Side-chain choices in a nanobody against a periplasmic binding protein

The target is a periplasmic binding protein from Porphyromonas sp. CAG:1061.

Target sequence: MFAEILDQREKGIAGFQQIVHNYQEALAIAANVPEEERPRVMLNTPFNDVWVLPAKQSVTASLIRDAGAIPETGEKEAGDVSHIGMEEALEKLSKADYWIGLGMATSYKELPEVLRTHAKEIRPIQLDHLYNNNAIISEAGGTAYYQEGIVRPDLILKDLIEIFHPELQEHTLYFYRHIAVE

Starting nanobody, numbered sequentially rather than by an antibody scheme: QVQLVESGGGVVQPGRSLRLSCAASGSNFTIIQQGWYRQAPGKQRELVASILTYPNTTNYADSVKGRFTISRDNSKNTMYLQMNSLKPEDTAVYYCYARAMVLLPGGLLLRQEYWGQGTQVTVSS

All structures and outcomes here are computed predictions, plausible but untested by experiment.

Problem. The first variant changes the nanobody's L to Y at position 103, in CDR3, where leucine rests against the target's F16. How does it fare?

Solution. It ranks worse, and the starting design remains the incumbent. The tyrosine cannot be placed reliably, so contacts offer no explanation.

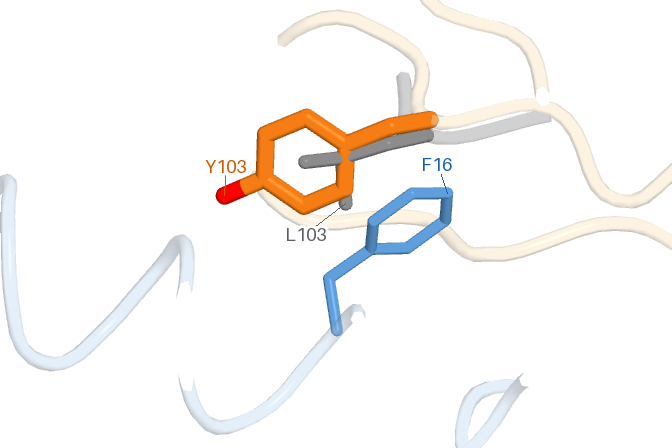
L to Y at position 103, with the old side chain gray, the new one orange and the target's F16 blue. Dashes in these pictures mark polar contacts in a single prediction; the text follows the consensus of the predictions, so the two can differ.

Problem. CDR3's L109 nestles among the target's F16, I19, V151 and P153 and makes a backbone hydrogen bond to I150. What does L to I at position 109 do?

Solution. Predicted affinity rises sharply, and this variant becomes the incumbent. Isoleucine keeps the same partners and hydrogen bond. Its branch lies closer to the backbone, which may fit this hydrophobic patch more snugly.

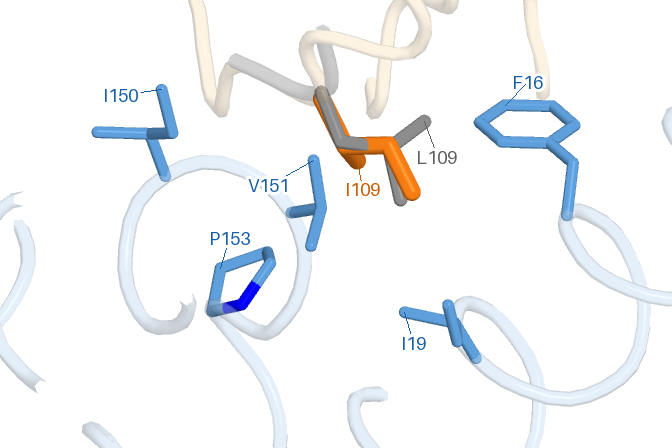
L to I at position 109, among target residues F16, I19, I150, V151 and P153.

Problem. In CDR1, I32 meets the target's Y23 and Q24. What follows from I to V at position 32?

Solution. The ranking is about the same, and the incumbent stays. Valine keeps the target's Q24 and trades Y23 for L27, perhaps an even exchange.

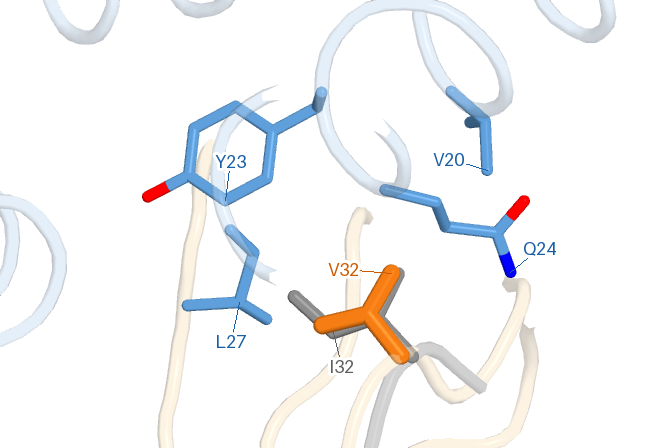
I to V at position 32, with target residues V20, Y23, Q24 and L27.

Problem. This variant pairs L to I at position 52 with L to W at position 103. CDR2's L52 contacts the target's L27 and A28, and L103 its F16. How does the pair rank?

Solution. It ranks far worse. Neither new residue has a dependable modelled position, so the cause is unclear.

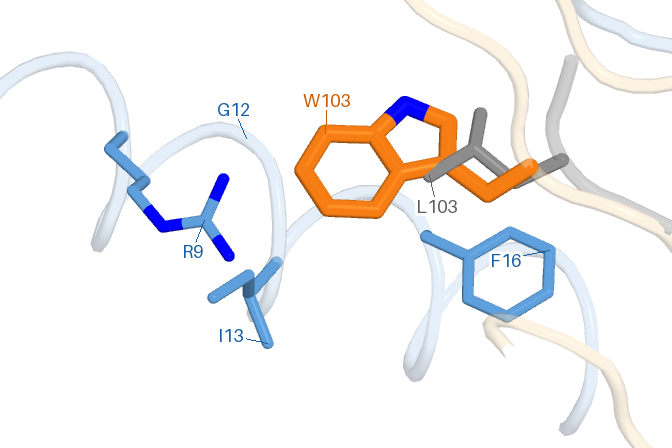
L to W at position 103, with target residues R9, G12, I13 and F16.

Problem. CDR2's Y54 lies against the target's H21 and Q24, while I109 occupies the hydrophobic patch. What comes of Y to N at position 54 with I to V at position 109?

Solution. Predicted affinity falls steeply. Asparagine only grazes the target's Q24, and valine loses P153 and the backbone bond to I150. Both smaller residues probably give up packing that gains elsewhere cannot replace.

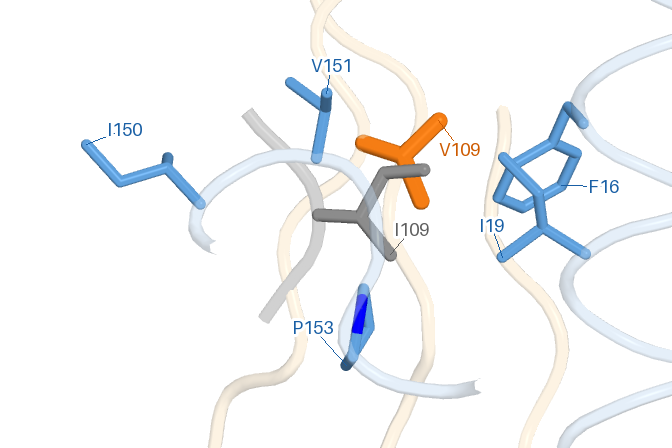
I to V at position 109, among target residues F16, I19, I150, V151 and P153.

Problem. Y to Q at position 54 replaces the ring beside the target's H21 and Q24. It comes with G to L at position 107, a CDR3 site skimming the target's V151. What happens?

Solution. The variant is far inferior by the score. Glutamine hardly reaches the target's Q24, leucine still only skims V151, and the binder's I109 loses its backbone bond. Losing the ring is a plausible cause, though neither mutation is isolated.

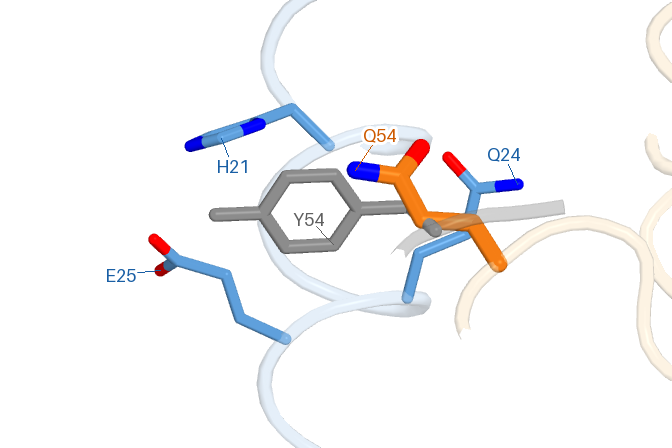
Y to Q at position 54, with target residues H21, Q24 and E25.

Problem. Consider I to P at position 32 with L to N at position 103. The isoleucine touches the target's Y23 and Q24, the leucine its F16. Where does this variant land?

Solution. It lands far below the incumbent. Neither replacement can be located with confidence. Proline may distort CDR1 and asparagine may suit a phenylalanine neighbor poorly, but both ideas are conjecture.

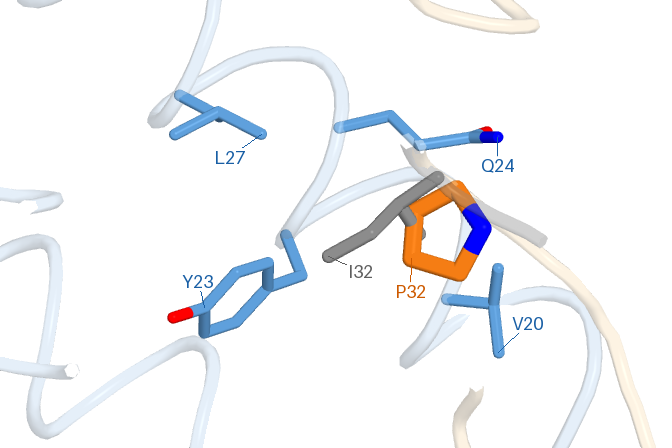
I to P at position 32, with target residues V20, Y23, Q24 and L27.

Problem. In CDR3, V102 brushes the target's F16 and G107 its V151. What about V to Y at position 102 with G to K at position 107?

Solution. Predicted affinity holds about steady, and neither mutation is kept. Tyrosine remains marginal and lysine finds no lasting partner. Some nearby contacts disappear, including the backbone bond from the binder's I109, without evident net cost.

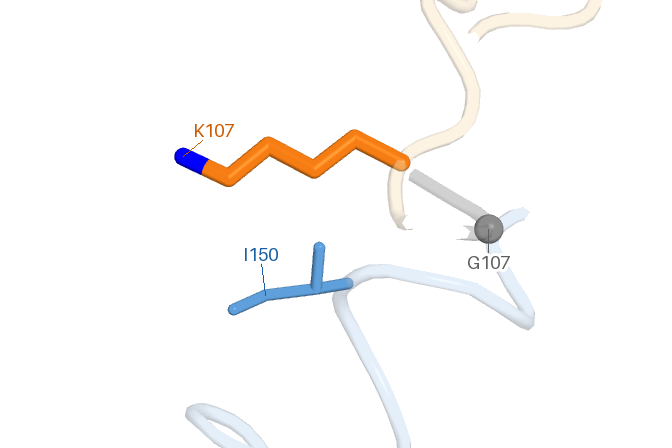
G to K at position 107, with target residue I150.

Problem. CDR1's I31 grazes the target's Q24, and CDR3's L108 leans on its I150. How do I to F at position 31 and L to D at position 108 fare together?

Solution. They rank about level with the incumbent, which stays. Both residues keep their predecessors' contacts, suggesting that position 108 need not be hydrophobic.

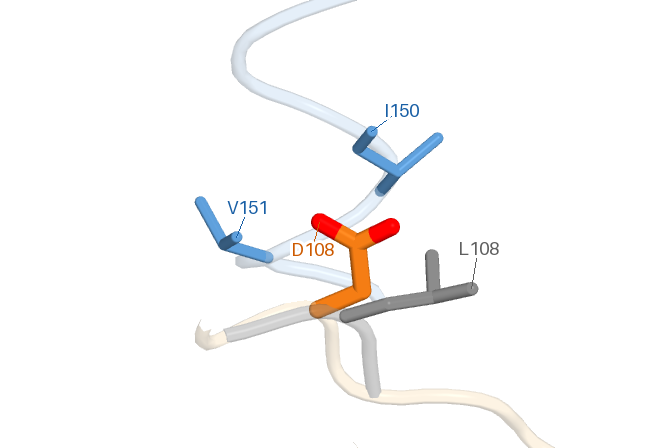
L to D at position 108, with target residues I150 and V151.

Problem. Take Y to F at position 54, which contacts the target's H21 and Q24, with L to Y at position 103, which contacts its F16. What is the result?

Solution. Predicted affinity falls. Phenylalanine keeps its partners, while the new tyrosine meets the target's G12 and F16. Tyrosine at 103 also ranks worse alone, making it the likelier cause, although the lost hydroxyl at 54 could contribute.

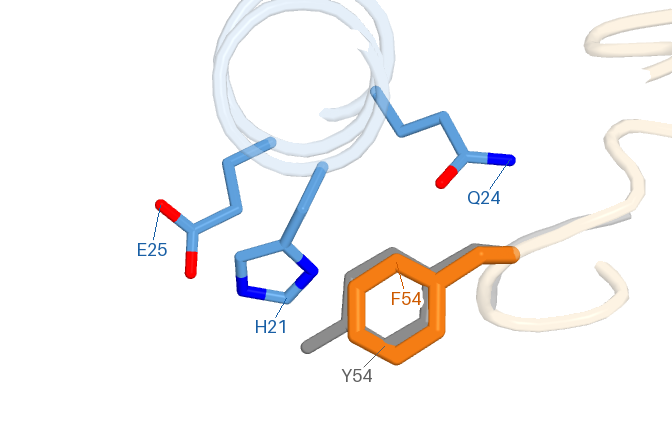
Y to F at position 54, with target residues H21, Q24 and E25.

Problem. The binder's L52 sits against the target's L27 and A28, and CDR3's E113 just reaches its Q57. What do L to N at position 52 and E to D at position 113 do?

Solution. The pair is inferior by the score. Asparagine has no stable contact, and aspartate only brushes the target's Q57 and S62. Lost hydrophobic packing at 52 is the probable reason.

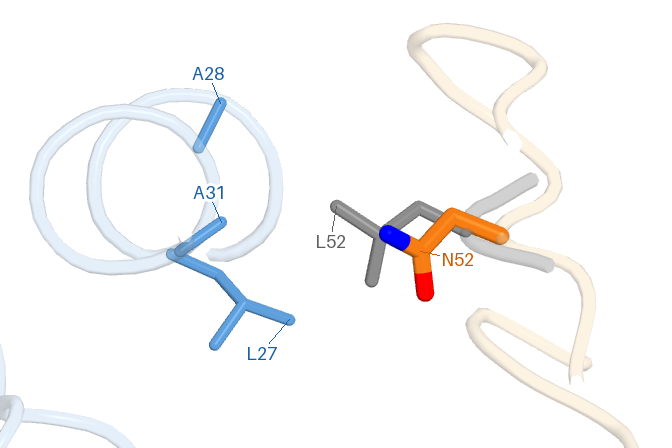
L to N at position 52, with target residues L27, A28 and A31.

Problem. How does L to T at position 52 fare alone, replacing that same leucine against the target's L27 and A28?

Solution. It ranks far worse. Threonine keeps L27 but loses A28, and is probably too short and polar to cover this nonpolar stretch of helix.

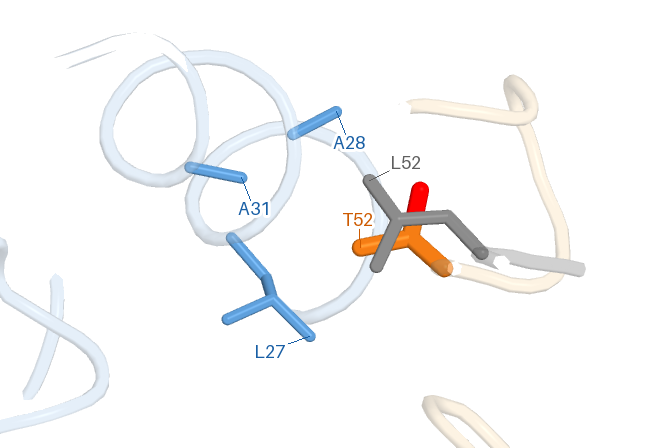
L to T at position 52, with target residues L27, A28 and A31.

Problem. What does G to K at position 107 do by itself, where glycine lightly touches the target's V151?

Solution. The ranking hardly moves, so glycine stays. Lysine makes the same faint contact, and the binder's I109 again loses its backbone bond, which suggests that this bond is dispensable.

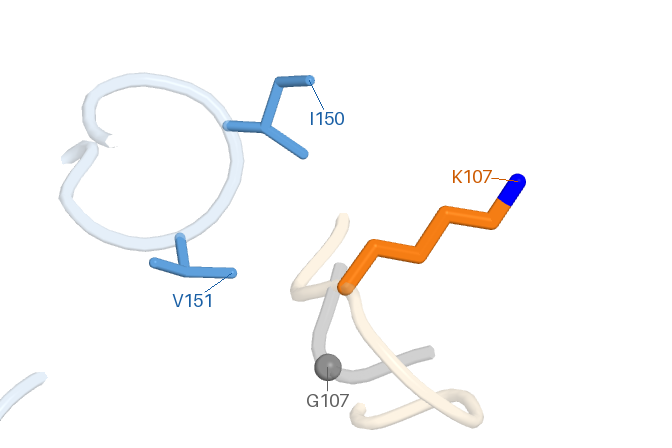
G to K at position 107, with target residues I150 and V151.

Problem. I to V at position 32, beside the target's Y23 and Q24, now joins P to D at position 55, a CDR2 site grazing its A28. How do they rank?

Solution. Together they rank worse. Valine again meets the target's Q24 and L27, and aspartate stays marginal. Since valine alone is neutral, the change at 55 is suspect, perhaps because proline steadies the loop.

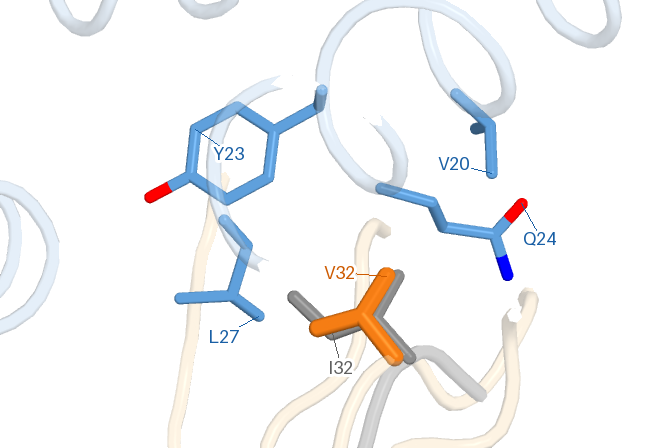
I to V at position 32, with target residues V20, Y23, Q24 and L27.

Problem. CDR1's N28 skims the target's F16, and L52 covers its L27 and A28. What follows from N to Y at position 28 with L to F at position 52?

Solution. Predicted affinity falls. Tyrosine reaches the target's I13, while phenylalanine keeps L27 and swaps A28 for A31. The ring may fit less well than leucine, but the two effects cannot be separated.

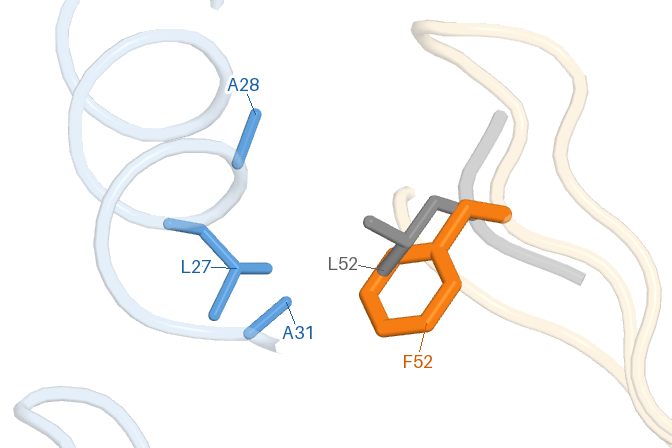
L to F at position 52, with target residues L27, A28 and A31.

Problem. CDR2's T53 hydrogen-bonds to the target's Q24, and CDR3's R99 has no consistent target partner. What comes of T to V at position 53 with R to K at position 99?

Solution. The variant ranks better and becomes the incumbent. Valine gives up the hydrogen bond, but lysine forms a salt bridge with the target's D66. The binder's Y54 also gains the target's E25, and R111 its Y23. The new charge pair may drive the gain, though neither mutation is tested alone.

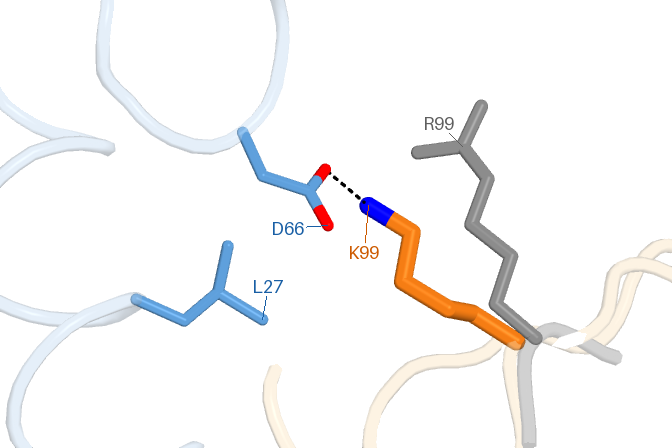
R to K at position 99, with target residues L27 and D66.

Problem. The binder's L108 rests on the target's I150, and E113 brushes its Q57 and S62. What about L to Q at position 108 with E to D at position 113?

Solution. This variant is superior by the score, and both mutations are kept. Their own contacts are unchanged, while the binder's R111 gains the target's L63. CDR3 may settle differently, but the contacts do not show which mutation is responsible.

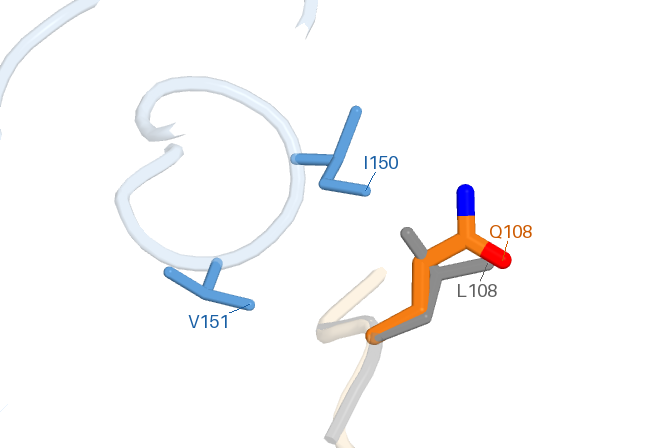
L to Q at position 108, with target residues I150 and V151.

The best design carries V53, K99, Q108, I109 and D113. It ranks far better than the start, and its interface is predicted with confidence.

Final sequence: QVQLVESGGGVVQPGRSLRLSCAASGSNFTIIQQGWYRQAPGKQRELVASILVYPNTTNYADSVKGRFTISRDNSKNTMYLQMNSLKPEDTAVYYCYAKAMVLLPGGQILRQDYWGQGTQVTVSS

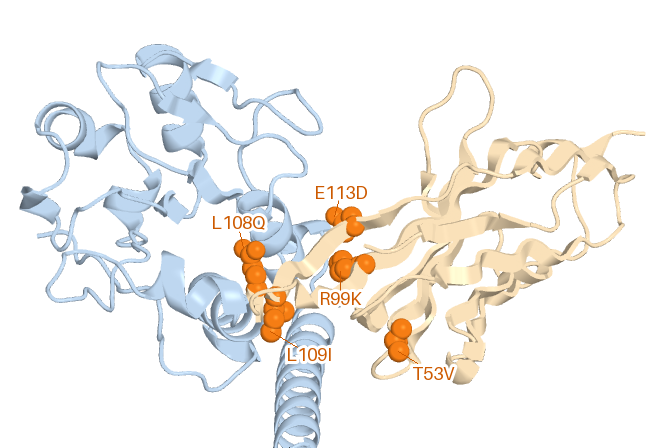
The final complex, with the target pale blue, the binder pale orange and side chains that differ from the start as orange spheres.

The predictions favor closely fitted hydrophobic side chains along this target's helices. The clearest preferences are isoleucine at binder position 109, against the target's F16, I19, V151 and P153, and leucine at 52, against its L27 and A28. They also favor leucine at 103 beside the target's F16 and, on evidence from paired mutations, tyrosine at 54 across its H21, Q24 and E25. The binder's T30, I32 and M101 extend the packing, and its positively charged K99 and R111 pair with the target's D66.

Binder positions 107 and 108 appear to tolerate polar or charged residues. The predictions argue against shrinking 109, putting small polar residues at 52 or 54, and placing large rings at 52 or 103.